# Designing a minibinder against RecX

The target was the regulatory protein RecX from a bacterium of the Terrabacteria group. The site was largely helical and rich in positive charge. What is described here as a structure or an effect on binding was computed, not measured.

Target sequence: MAPRTSSRRPRSSPPTVSALDAGLRLLGRRAHSRVEMLLKLTRRGYEGADIRTALKRLEDLGYLDDQAFARSFVRRRGSMRGPRALSAELASRGVDRAQVDTAVAEFGEVEQLAAATHIAERLYARKPAATYREVLDEIGTKLVRRGFSVSIARAACGAALARRPEASEA

Starting 76-residue binder: MDYDEFEDFADEFAFFLYEELVEDNGMSKREFRRVLRRRLRRAYRRYVRENGYEGDSEIARRFEELEEDIFDDLLN

Predicted complex (target, then binder):
């Protein structure tokens, strides 16, 4: 029998900082969703009641905010994914649909095209013999699967081709 | 699960790992590349086994491209 009947916490030894302090440190590195913070504090061994108290405090102070997380996520991930994928990923992070829609709507078509074009250029550089049709069929499909619309994917492939030297002009 | 769905999973999995290991815990990008490659290949081998694609050279080639794409996205 464990002799620590008085405070059965010796196994994980109480973290040297409170759950609130740990939450503040995590939020100082980047925004987190409420669900994400809950999971991380749980994995660090904090008690459920302490976690709930910390989350409420962080929310009341305005540091834990799913809308701010969603906007931060779009800024960090939008260079890699289109709006459809961003929406799905945010939902999996526990962000409400209205907040997801608001954050993703701020990812405008200019930014989407720039992101998609950069990806297309990188993929195209690996296939120096690629023709327009090959780019459209393969790279465009990859862009759509990354969550870009067909129209953005097509425009990005066209822009990436236009940036190639005209050296293949026969 | 078709292979396109596996690719979507792998991309999301890699980004979650990047956030957790690099952004949140300060792992170097060099160490992260090694860890990510191991984790992606483990997931890939499980996928191939569970879906009957052992020895499929097309799927293997697509996975190599996916791995390269993910590394470029996260590590430049």

The binder presented two acidic helices. Helix 1 ran from the target's Arg145 past Arg77 to Arg30, while helix 3 faced the target's Met80, Arg122, Arg126 and Lys142. Each variant was compared with the parent sequence, the best design up to that point. All edits were in the binder, and every arginine or lysine named below is the target's unless stated otherwise.

## 1. F15E/E23Q/D24Q

F15E/E23Q/D24Q greatly reduced predicted binding, and no reliable complex emerged. The binder's Phe15 had packed against the target's Phe73 and Arg77, while its Glu23 and Asp24 had formed salt bridges with Arg30, Arg76 and Lys40. Losing an aromatic ring and two charges together probably undermined helix 1.

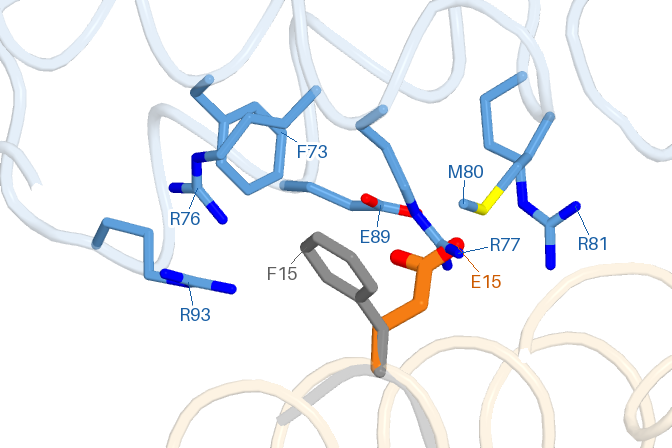
F15E overlaid on the parent pose near the target's Phe73 and Arg77, with the old side chain gray, the new one orange and target residues blue. Only one of the repeated predictions is pictured each time, with dashes for its possible hydrogen bonds; the text goes by what most predictions agree on, which may be fewer bonds.

## 2. E12D/F16Y

With E12D/F16Y, predicted binding was reduced. The binder's Asp12 traded packing on the target's Glu89 for salt bridges to Arg77 and Arg81. Its Tyr16 hydrogen-bonded to Glu89, whereas Phe16 had rested on Arg93. These contacts looked reasonable, but the binder's Glu65 lost its bridges to Lys127 and Lys142, which may have outweighed them.

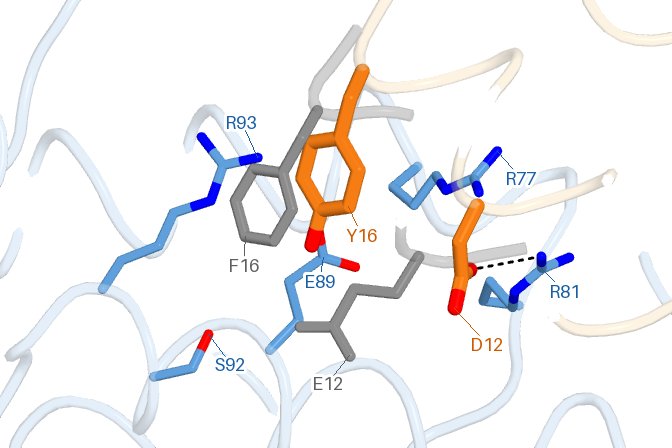
E12D/F16Y beside the target's Arg77, Arg81, Glu89 and Arg93.

## 3. D11W/D73L

Predicted binding fell sharply with D11W/D73L. The binder's Asp11 had paired with Arg81, and its Asp73 with Arg122 and Arg146. Hydrophobic replacements could not supply those salt bridges, a likely reason why the variant had no dependable pose.

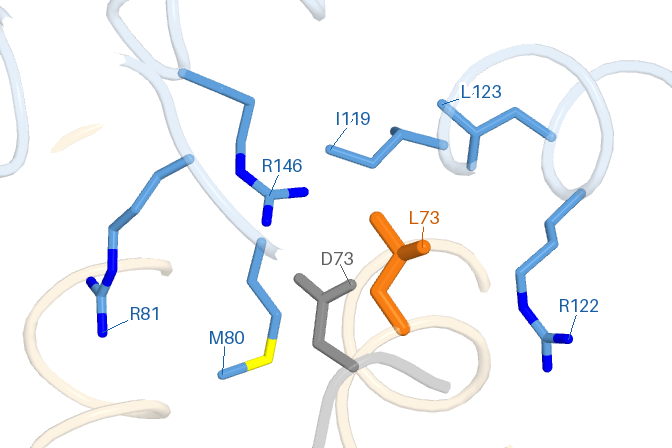
D73L near the target's Met80, Arg122 and Arg146.

## 4. D4E/E23Q/E65Y

D4E/E23Q/E65Y left predicted binding much reduced, with its placement uncertain. The first edit kept the charge that had faced Arg145. The others neutralized the binder's Glu23, partner of Arg30 and Arg76, and Glu65, partner of Lys127 and Lys142, making them the likelier causes.

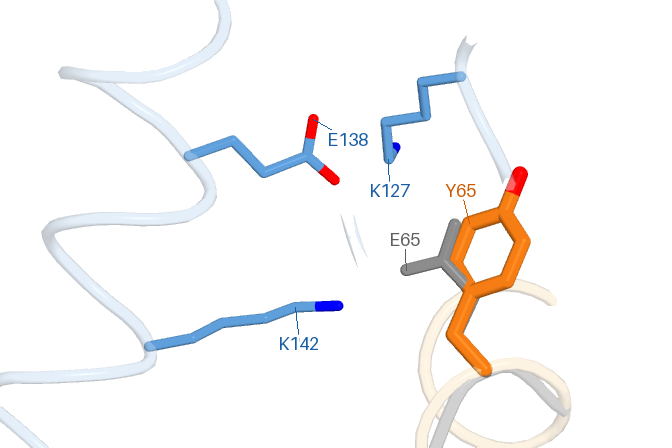
E65Y overlaid on the parent pose near the target's Lys127, Glu138 and Lys142.

## 5. D11N/N25R

For D11N/N25R, the reduction in predicted binding was large. The binder's Asn11 only grazed Arg81, with which Asp11 had formed a salt bridge. Its new Arg25 made a backbone hydrogen bond to Arg29, previously just brushed, but brought positive charge to a positive surface. Since asparagine resembles aspartate in shape, the result suggested that charge mattered at position 11.

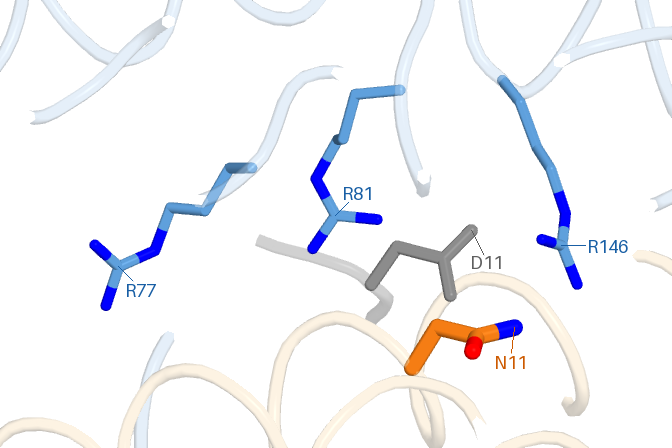
D11N beside the target's Arg77, Arg81 and Arg146.

## 6. D11S/E19N

D11S/E19N also cut predicted binding steeply, yielding no credible pose. Besides losing Asp11, the binder gave up Glu19, which had bridged Arg30, Arg76 and Arg93. Short neutral side chains presumably could not compensate these clustered charges.

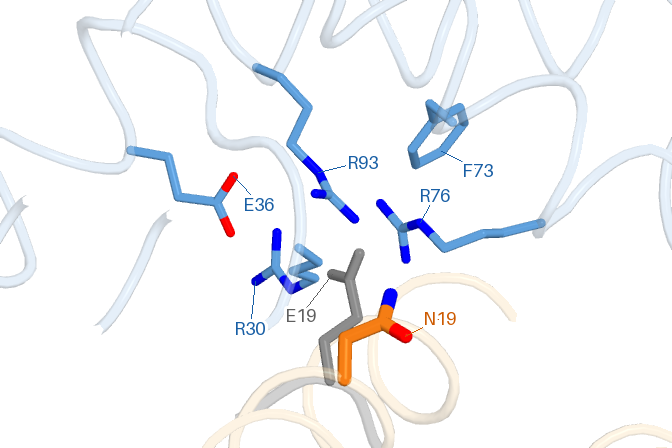
E19N overlaid on the parent pose near the target's Arg30, Arg76 and Arg93.

## 7. E19T/E20K/E23K

Predicted binding was far lower for E19T/E20K/E23K, which could not be placed reliably. The three binder glutamates had engaged Arg30, Arg43, Arg76 and Arg93. Neutralizing one and reversing two probably turned attraction into repulsion.

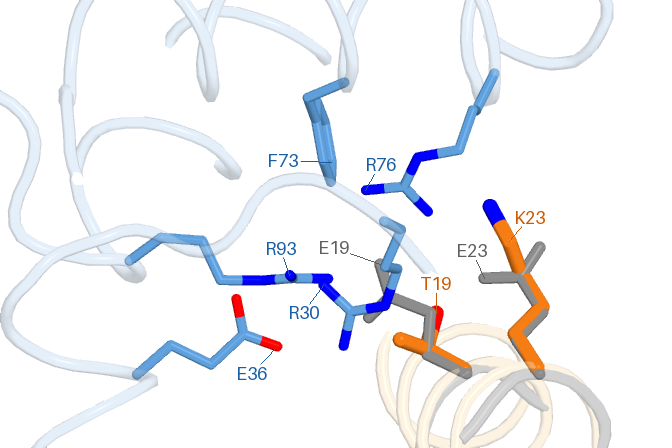
E19T and E23K overlaid on the parent pose near the target's Arg30, Arg76 and Arg93.

## 8. D8T/E12P/D69Y

D8T/E12P/D69Y improved predicted binding and became the parent sequence. The binder's Asp69 had bridged Arg126 and Lys142. Tyr69 instead packed against the target's Met80, Ile119 and Arg146, and hydrogen-bonded to Arg81 and the Met80 backbone. A ring tipped with a hydroxyl suits such a mixed surface, because arginine offers a nonpolar stem as well as a polar end.

The binder's Thr8 lost the bridge to Arg145 and its Pro12 only skimmed Arg77, while Glu7 gained a bridge to Arg146. Tyr69 was thus the most plausible contributor, although it was not tested alone.

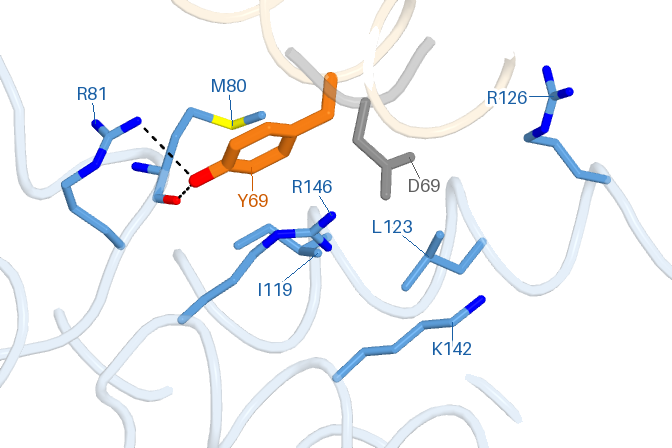
D69Y among the target's Met80, Arg81, Ile119 and Arg146.

## 9. E23K/E68S

With E23K/E68S, predicted binding dropped heavily and the pose became uncertain. A binder lysine replaced the glutamate that had paired with Arg30 and Arg76, and a serine replaced the one bridging Arg126. Charge reversal between two arginines was probably especially costly.

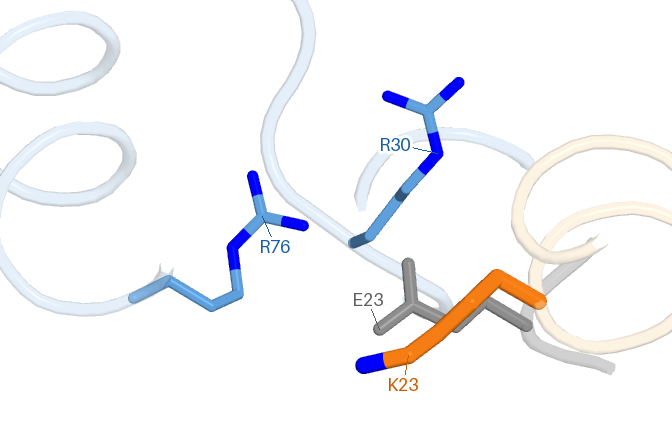
E23K near the target's Arg30 and Arg76.

## 10. E64R/E65D/Y69K

E64R/E65D/Y69K strongly reduced predicted binding, leaving no trustworthy complex. The binder lost the Tyr69 ring and shortened Glu65, which had lain against the target's Leu123 and Arg126. New positive charges at position 69 and at position 64, on the fringe of Arg126, likely added repulsion.

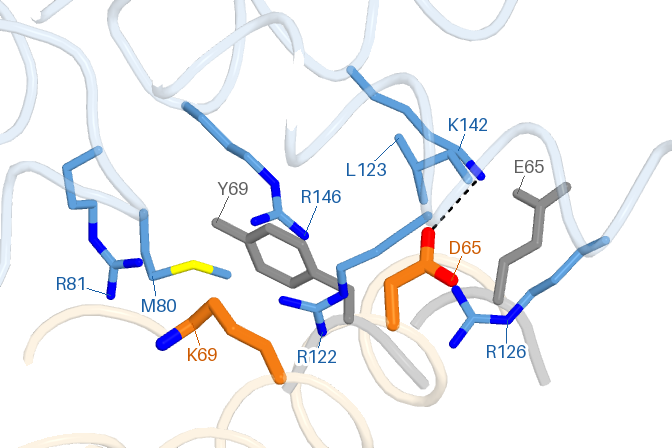
Y69K and E65D near the target's Met80, Arg81, Arg126 and Lys142.

## 11. E19F/Y69K

A large loss of predicted binding followed E19F/Y69K, and no convincing pose was found. The binder's Glu19 had bridged Arg30 and Arg93, and its Tyr69 had packed on the target's Met80. Neither replacement kept the original chemistry, so both helices may have suffered.

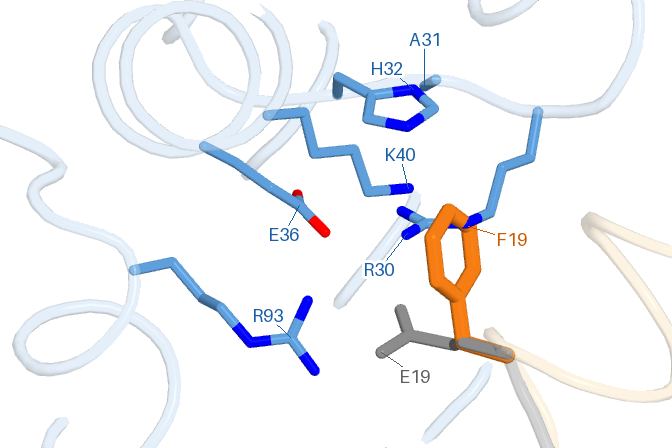
E19F overlaid on the parent pose near the target's Arg30, Glu36 and Arg93.

## 12. E5F/E65A

Predicted binding was greatly reduced by E5F/E65A, with no settled pose. The binder's Glu5 had made no lasting target contact, whereas Glu65 had packed on the target's Leu123 and Arg126 and bridged Lys142. Alanine lacks both that reach and that charge, which made E65A the stronger suspect.

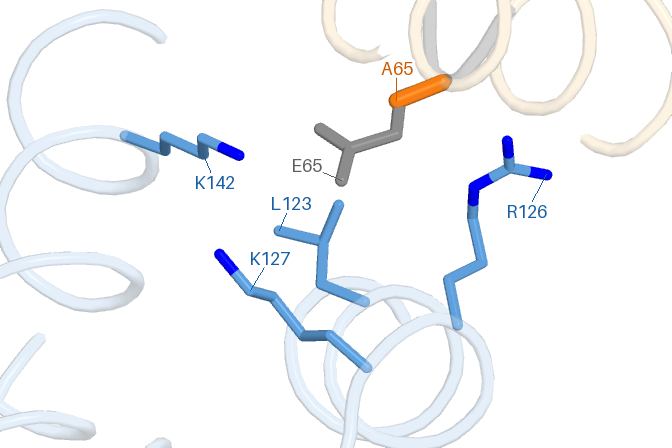
E65A overlaid on the parent pose near the target's Leu123, Arg126 and Lys142.

## 13. Y18L/D72E

Y18L/D72E lowered predicted binding markedly and gave no reliable placement. The binder's Asp72 had touched the target's Met80, hydrogen-bonded to His118 and bridged Arg122, so a longer acid may have fitted poorly. The binder's Tyr18 had no stable target contact but might have supported the fold. The contacts did not settle the cause.

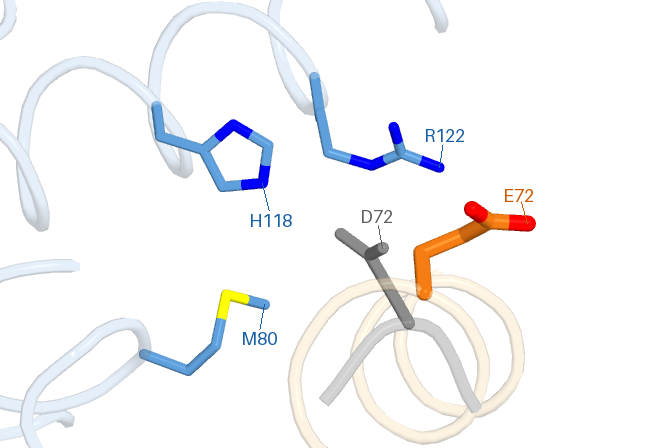
D72E overlaid on the parent pose near the target's Met80, His118 and Arg122.

## 14. E64I/E65D

E64I/E65D reduced predicted binding. The binder's Ile64 lost a marginal contact with Arg126. Its Asp65 kept the bridge to Lys142, but no longer packed on the target's Leu123 and Arg126 and sat near the like-charged Glu138. This suggested that length mattered alongside charge at position 65.

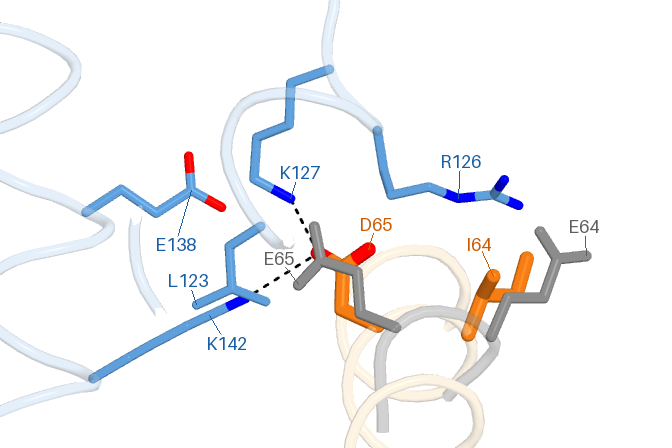
E64I/E65D near the target's Leu123, Arg126, Glu138 and Lys142.

## 15. E23P/E68D

For E23P/E68D, predicted binding was severely reduced and the pose unresolved. Proline removed the binder's charge facing Arg30 and Arg76 and may have distorted helix 1. The shorter acid at position 68 might also have struggled to reach Arg126.

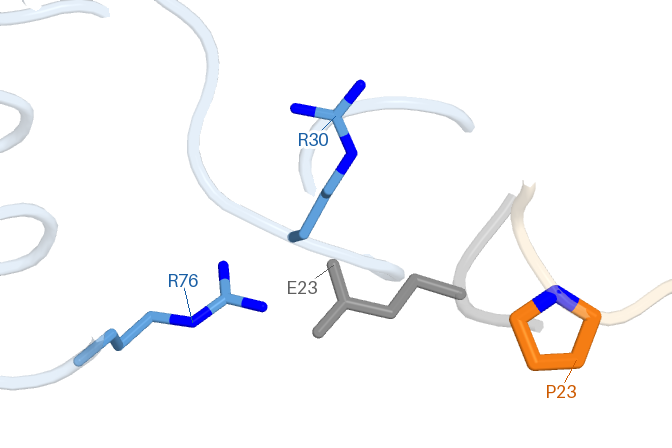
E23P overlaid on the parent pose near the target's Arg30 and Arg76.

## 16. T8W/E64D

Predicted binding improved with T8W/E64D, and both edits entered the parent sequence. The binder's Thr8 had made no persistent contact, but Trp8 packed on the target's Arg84 and Ala85, and Pro12 now rested on the target's Glu89. A broad indole ring can cover an arginine stem and a small nonpolar neighbor together. Asp64 made no steady contact, so the tryptophan probably drove the gain.

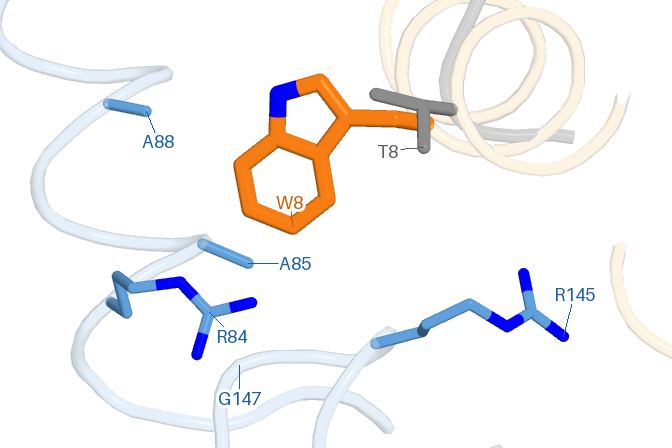
T8W beside the target's Arg84, Ala85 and Ala88.

## 17. E68A/Y69E/L74V

E68A/Y69E/L74V reduced predicted binding. The binder's Ala68 kept only a backbone hydrogen bond to Arg126 in place of a salt bridge, and its Val74 lost a faint contact with Arg77. Glu69 bridged Lys142 and touched the target's Leu123, but gave up tyrosine's contacts with the target's Met80, Arg81 and Arg146. Charge alone seemed a poor substitute for that ring.

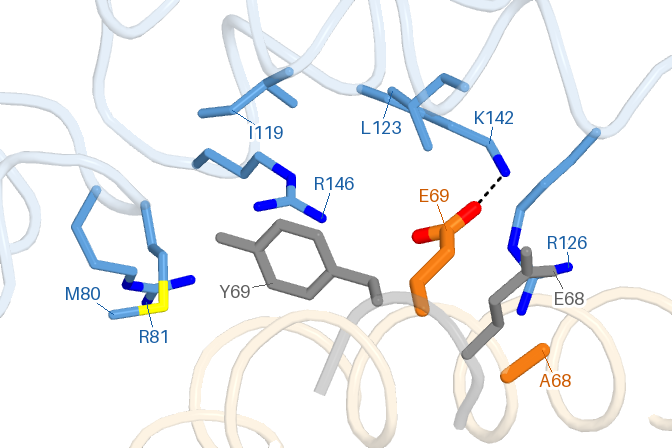
Y69E and E68A near the target's Met80, Arg81, Arg126 and Lys142.

## What the predictions favor

Variant 16 was the best design, carrying D8W/E12P/E64D/D69Y relative to the start. Its predicted binding was far better than the starting binder's, and its interface was modelled with confidence.

Final sequence: MDYDEFEWFADPFAFFLYEELVEDNGMSKREFRRVLRRRLRRAYRRYVRENGYEGDSEIARRFDELEEYIFDDLLN

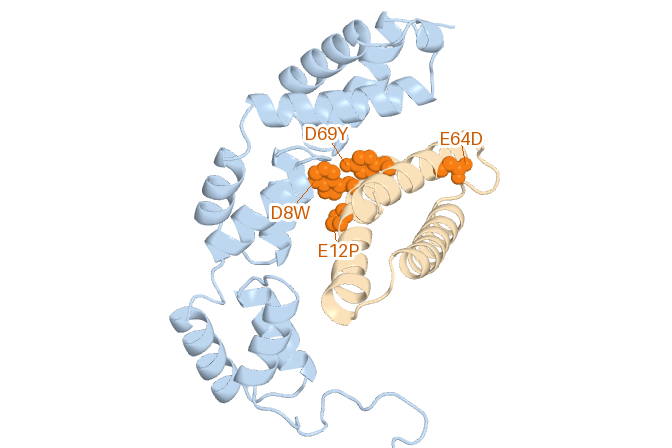
The final complex, with the target pale blue, the binder pale orange and side chains that differ from the start as orange spheres.

The predictions favored acids facing the target's basic clusters. On the binder, these were Asp11 at Arg77 and Arg81, Glu19 and Glu23 around Arg30, Arg76 and Arg93, Asp24 at Arg30 and Lys40, and Asp73 at Arg77 and Arg81. The binder's Glu65 and Glu68 met Arg126, with the longer acid apparently preferred at 65.

Among these charges, the predictions favored aromatic rings at three binder positions: Trp8 on the target's Arg84 and Ala85, Phe15 on its Phe73, and Tyr69 on its Met80 and Arg146. Because edits always came in groups, each preference remained an inference. The changes to avoid were adding lysine or arginine near the site, removing the acids at binder positions 11, 19, 23 or 65, and trading the ring at 15 or 69 for a charge.